# Fitting a minibinder to a lumazine-binding protein

A helical histidine sits between a hydrophobic patch and a lysine-bearing loop on our target, a lumazine-binding protein from Rhodanobacteraceae. Every structure and outcome here comes from computation rather than measurement.

Target sequence: MLKRTIATACLLLAAPAAFAADEDKAVLAPFQAFLAGMAKYDQAAMRATVQPEGSVALLRKDKVVRNTLAGFIEHIKPGKDAIEERIYEPLVRIDDNLAIIWARYDFRLNGKVVHCGTDLVHLVKMDGKWVIAGIADNSRDDCPAG

Starting 85-residue minibinder: MKATPEQRELLEEFLDEILDNYDELYEELSPDEAQFALIFYMTGNEKVPFEYFENASPELRERLLERARKVREKKKKEEEEEEEE

Here is the predicted structure of the unmutated complex.
Amino acid sequence: MLKRTIATACLLLAAPAAFAADEDKAVLAPFQAFLAGMAKYDQAAMRATVQPEGSVALLRKDKVVRNTLAGFIEHIKPGKDAIEERIYEPLVRIDDNLAIIWARYDFRLNGKVVHCGTDLVHLVKMDGKWVIAGIADNSRDDCPAG
Amino acid sequence: MKATPEQRELLEEFLDEILDNYDELYEELSPDEAQFALIFYMTGNEKVPFEYFENASPELRERLLERARKVREKKKKEEEEEEEE
């Protein structure tokens, strides 16, 4: 027989913590899907996570390489090499319909870490959905062994 | 197979053009050339594409060198046309 009058109070106490963690995960999800799409060379999956007119700013050598997100994705066409970017210890900040992700990353070529840096991602919430509006990163060659 | 000094200079010029003009350059690349360019575009570290080149098949190495020569020649023609104007 169901005689747990305390169960309702336990659910209420857990809900605030679960809701906060869920919103951080909701912000992370489009960027994780973007990176997973890139690893599969799946341009359609990547396009589904971004505003196409959003910005890309990559710090490479002594330059800032700029593109739109649509332009960046256009160049992720099927290739023979396994590419993968993994992120670590992401920090998420959210204010209403605006969010950022700050995360260390490494980039792997055929299973080997060949580069690393920090990802800076900004997102906007549109029609109840978090969408990437911009990606910036830097890059270093003094990476932990993969 | 290690790049010769001349081949290294050609490849360095090609790598610079990848960063400067990726969108325009990419449209001219074969799939294998595009993969090489993407790897550099994603890393920005010349060490990575040089190791990739040196571990590539002889056929791919020659294709990349030929592309690098075409990029050098195209840039040379563009500079000549600008001077004539």

Binder helix 2 meets that histidine, target H75. Helix 3 covers target M38, F72, I76, F107 and L109, while helices 1 and 4 reach charged residues around them. Each mutant is made from the parent, meaning the best binder so far, and its substitutions carry forward only if predicted binding improves.

## The central helix and its flanks

Problem: What does Q35H do in helix 3?

Solution: Predicted binding is reduced. Glutamine hydrogen-bonds to target Y41 and D81, whereas histidine only rests against target Y41 and G79. Losing those bonds probably explains the cost.

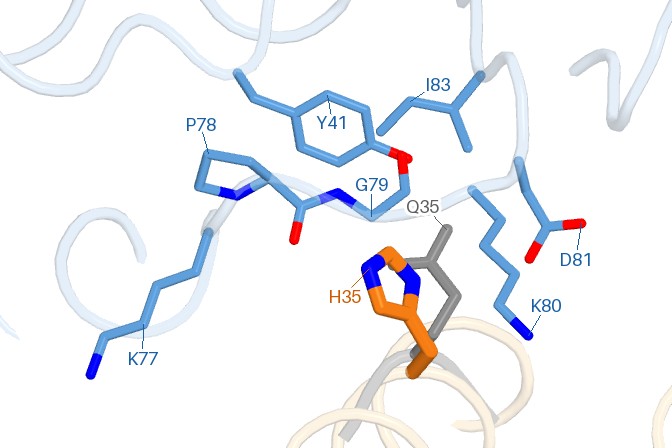
Q35H near target Y41, G79 and D81, with the old side chain gray, the new one orange and target residues blue. These views use one predicted model apiece and draw its polar contacts as dashes; the text counts only contacts that most of the models share.

Problem: How does D23P+V48I, in helices 2 and 4, fare?

Solution: Predicted affinity falls sharply. The parent's D23 hydrogen-bonds to target N67 and H75, and its V48 touches target V114, but the mutant cannot be placed reliably. Proline may disrupt the helix, though neither substitution is tested alone.

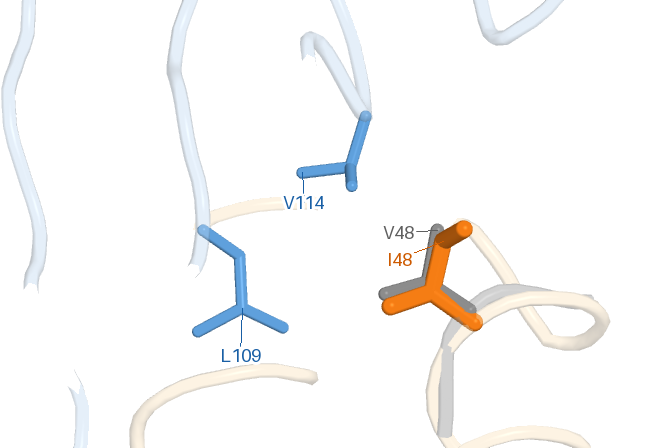
V48I beside target L109 and V114.

Problem: What about D23N+G44D, which moves a negative charge to the loop after helix 3?

Solution: Predicted binding is greatly reduced, and no dependable complex emerges. Binder G44 originally grazes target R60 and K61. Aspartate might crowd that spot or strain the loop, but this pair alone cannot assign blame.

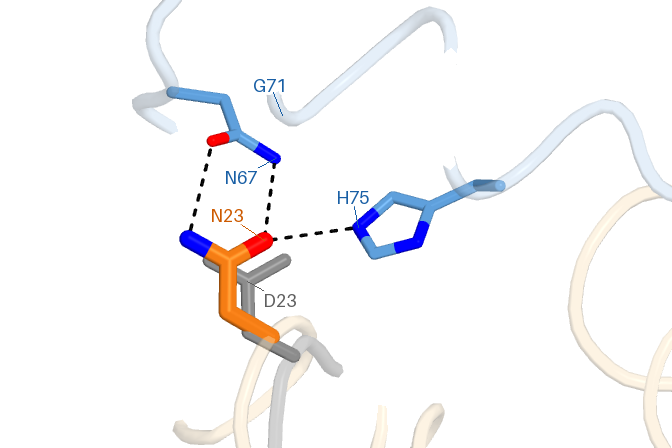
D23N near target N67, G71 and H75.

Problem: Does reversing a charge in helix 5 with E78K matter?

Solution: Predicted binding is essentially unchanged. Neither side chain keeps a lasting contact with the target.

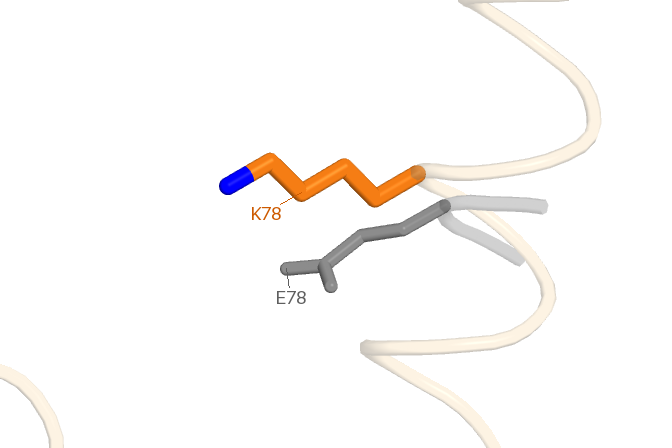
E78K, with no target residue close enough to draw.

Problem: What follows from I39E+N45H, in helix 3 and the next loop?

Solution: Predicted affinity falls steeply, leaving the binding arrangement uncertain. The parent's I39 lies against target L109 and its N45 against target H115. A charge beside leucine is plausibly costly, although N45H may contribute.

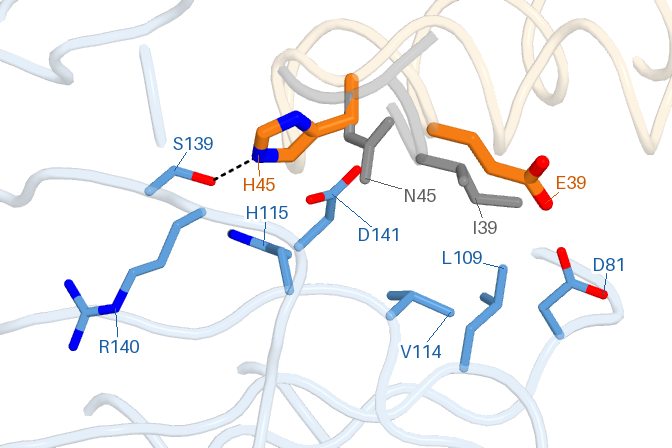
I39E+N45H among target L109, V114, H115 and D141.

Problem: What happens when F40A+G44K trims helix 3 and adds a long side chain to the loop?

Solution: Predicted binding is reduced. Alanine gives up a faint contact with target K61, while lysine reaches target L58 and R60 and forms a salt bridge with target D137. Contacts disappear elsewhere, including binder D23's hydrogen bond to target N67, suggesting that the local gain disturbs the wider fit.

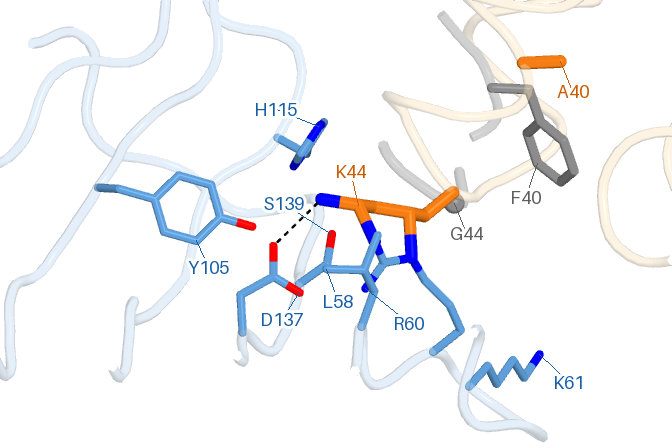
F40A+G44K near target L58, R60, K61 and D137.

Problem: How does D23N behave alone?

Solution: Predicted affinity holds about level. Asparagine keeps the hydrogen bonds to target N67 and H75, so the charge seems dispensable. This points to G44D as the likely liability in the earlier pair.

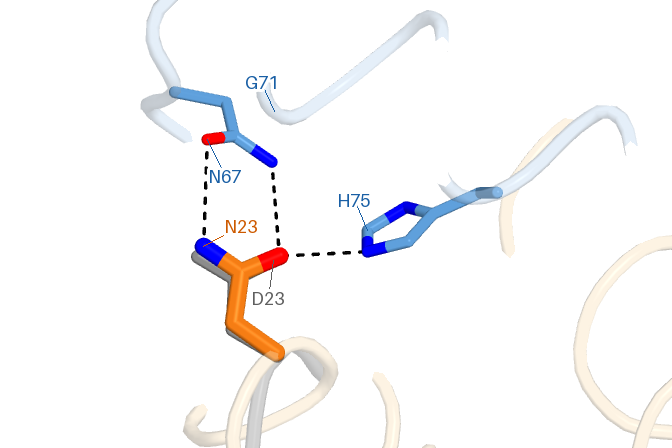
D23N alongside target N67 and H75.

Problem: What comes of adding rings to helix 3 with D32W+T43H?

Solution: Predicted binding is severely reduced, with no trustworthy placement. Binder D32 has no stable partner, but T43 nestles against target F107 and H115, with backbone hydrogen bonds to target H115 and S139. Histidine may not fit there, though the tryptophan cannot be cleared.

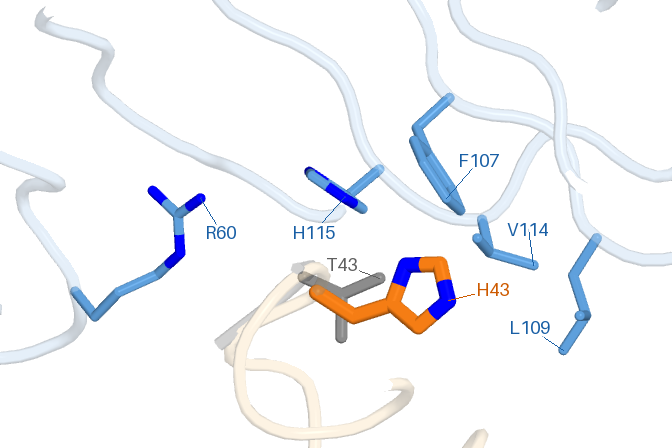
T43H near target R60, F107 and H115.

Problem: And a ring in the loop, N45F?

Solution: Predicted binding is about unchanged. Phenylalanine keeps contact with target H115 and extends to target S139, R140 and D141, while a backbone hydrogen bond to H115 shifts from binder T43 to M42. The broader contact brings no evident benefit.

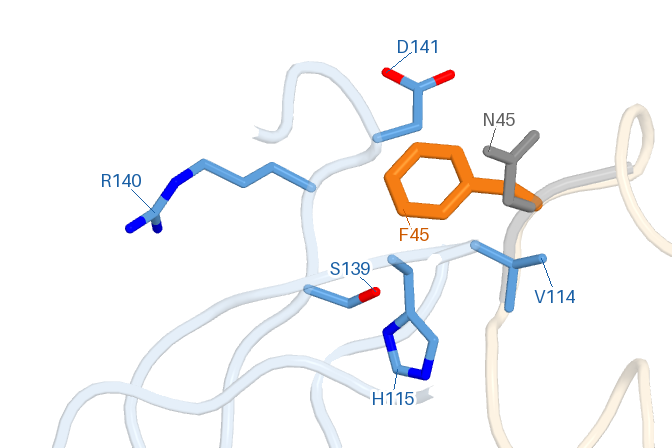
N45F beside target H115, S139, R140 and D141.

## Helix 2 and target H75

Problem: What is the effect of Y26H+R69K, in helices 2 and 5?

Solution: Predicted affinity stays much the same. Histidine lies against target H75 and K77 as tyrosine does, and binder position 69 has no persistent contact either way.

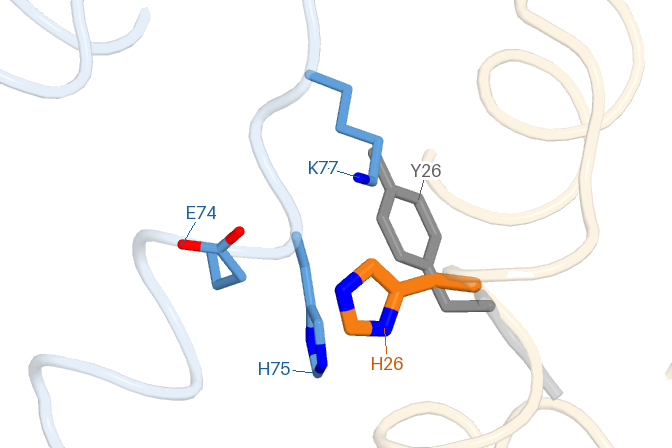
Y26H near target E74, H75 and K77.

Problem: What if Y22F+Y26F removes both tyrosine hydroxyls?

Solution: This leaves predicted binding effectively unchanged. Both rings still touch target H75, and binder F26 still meets target K77, so the hydroxyls appear to add little.

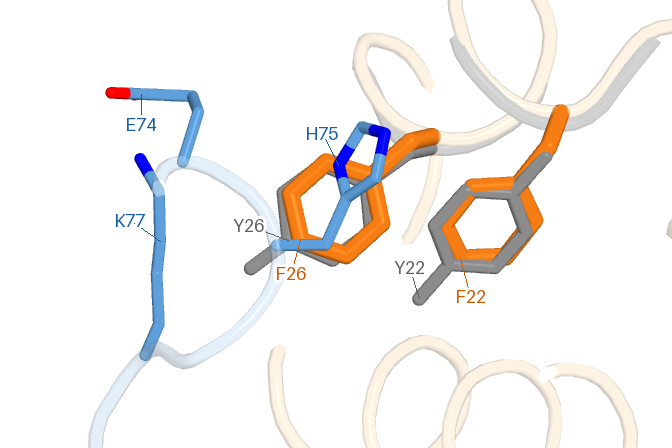
Y22F+Y26F beside target E74, H75 and K77.

Problem: What if Y22M+Y26E replaces both rings with flexible chains?

Solution: Predicted binding is greatly improved, and this mutant becomes the parent. Methionine maintains contact with target H75. Glutamate retains contact with target H75 and K77 and adds a hydrogen bond to the histidine. That bond and a negative charge near lysine plausibly help, but the credit belongs to the pair.

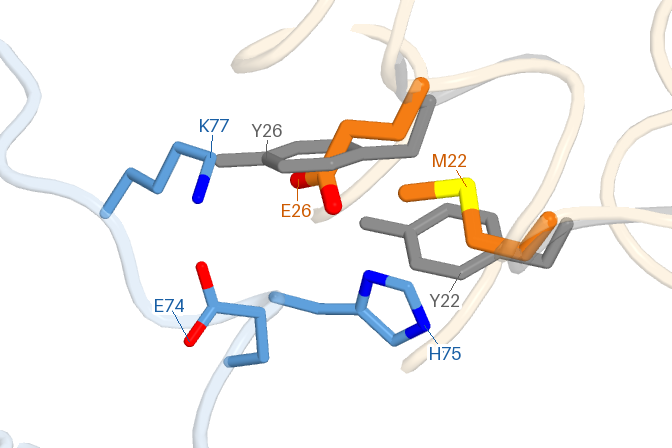
Y22M+Y26E beside target E74, H75 and K77.

Problem: How does the new parent respond to D23G?

Solution: Predicted affinity falls. Glycine only brushes target H75, losing the hydrogen bonds to target N67 and H75 that aspartate and asparagine both provide. It may also loosen the helix.

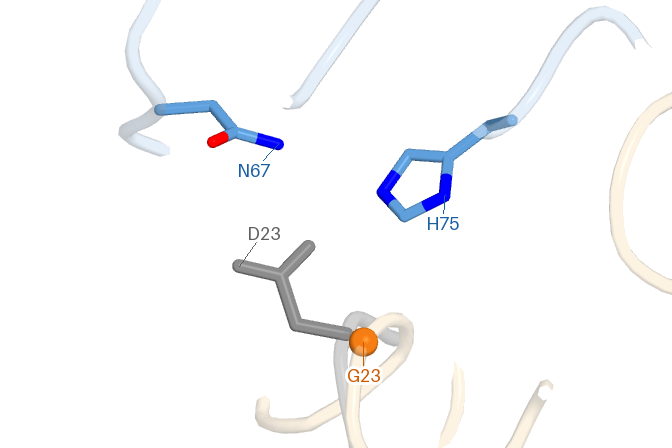
D23G near target N67 and H75.

## Around target K63, L109 and D81

Problem: What does D20I do in helix 1?

Solution: Predicted binding is reduced. Isoleucine still touches target K63 but cannot reproduce aspartate's salt bridge, which suggests that charge matters here.

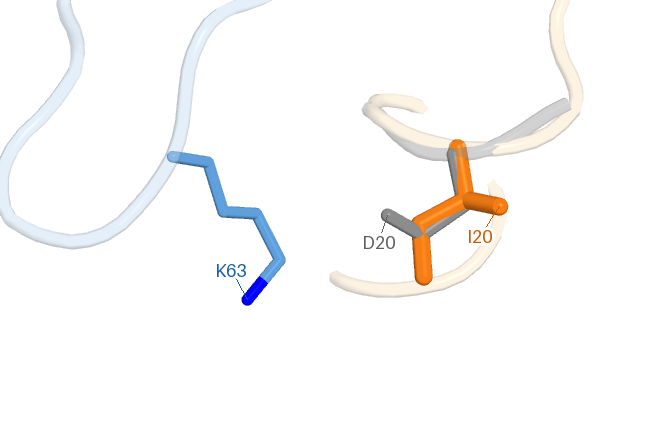
D20I next to target K63.

Problem: How does the smaller, more polar side chain of I39T fare in helix 3?

Solution: Predicted affinity is roughly steady. Threonine, branched and uncharged like isoleucine, preserves contact with target L109. Elsewhere, binder Q35 and Y52 lose hydrogen bonds while binder M42 and N45 gain contacts, changes that may offset each other.

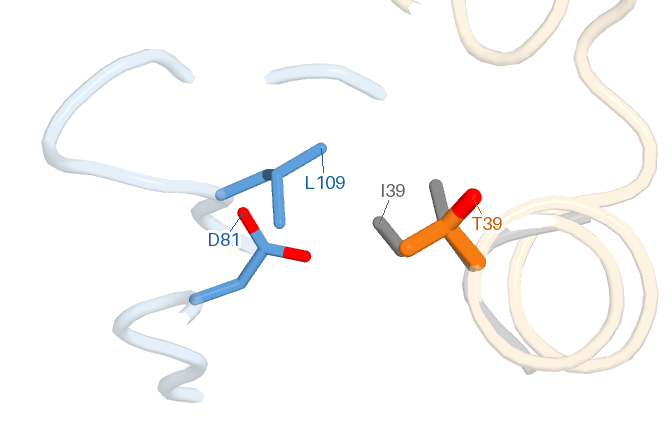
I39T near target D81 and L109.

Problem: What results from Y52K in helix 4?

Solution: Predicted affinity rises, and the substitution is kept. Tyrosine's hydrogen bond to target D81 gives way to a salt bridge, probably a better match for that acidic loop residue. Binder D16 also regains a salt bridge with target K61, and binder M42 reaches target I83.

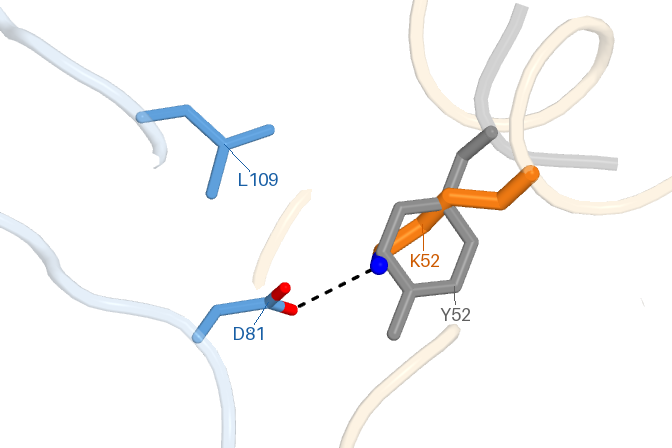
Y52K near target D81 and L109.

## The whole interface

The best design carries Y22M+Y26E+Y52K, with a confidently modelled interface and greatly improved predicted binding over the start.

Final sequence: MKATPEQRELLEEFLDEILDNMDELEEELSPDEAQFALIFYMTGNEKVPFEKFENASPELRERLLERARKVREKKKKEEEEEEEE

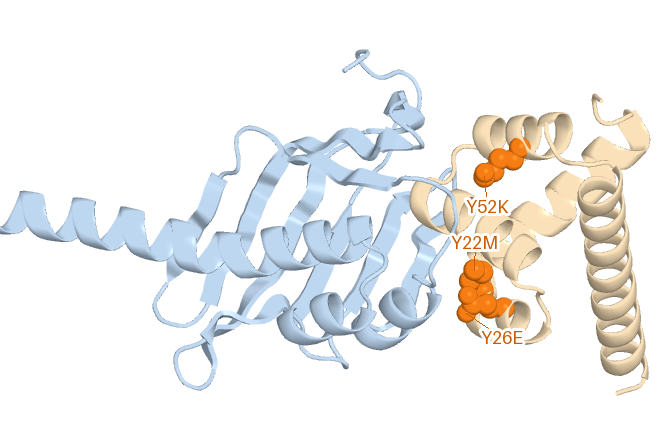
The final complex, with the target pale blue, the binder pale orange and side chains that differ from the start as orange spheres.

The predictions favor an uncharged center, where binder L38, I39, Y41, M42 and T43 cover the target's hydrophobic patch. Position 39 tolerates threonine, while the roles of 38, 41 and 42 rest on modelled contacts alone.

Around that center, they favor complementary charges: binder D16 and E46 for target K61, D20 for target K63, E26 for target K77, and K52 for target D81. Target H75 is best served by binder M22 and E26 together, with aspartate or asparagine hydrogen-bonding from position 23. Binder Q35 supplies another useful polar side chain.

They disfavor removing the polar partners at binder positions 20, 23 and 35. On the less direct evidence of paired substitutions, they also favor keeping glycine at 44 and avoiding proline at 23, a negative charge at 39 and a bulky ring at 43.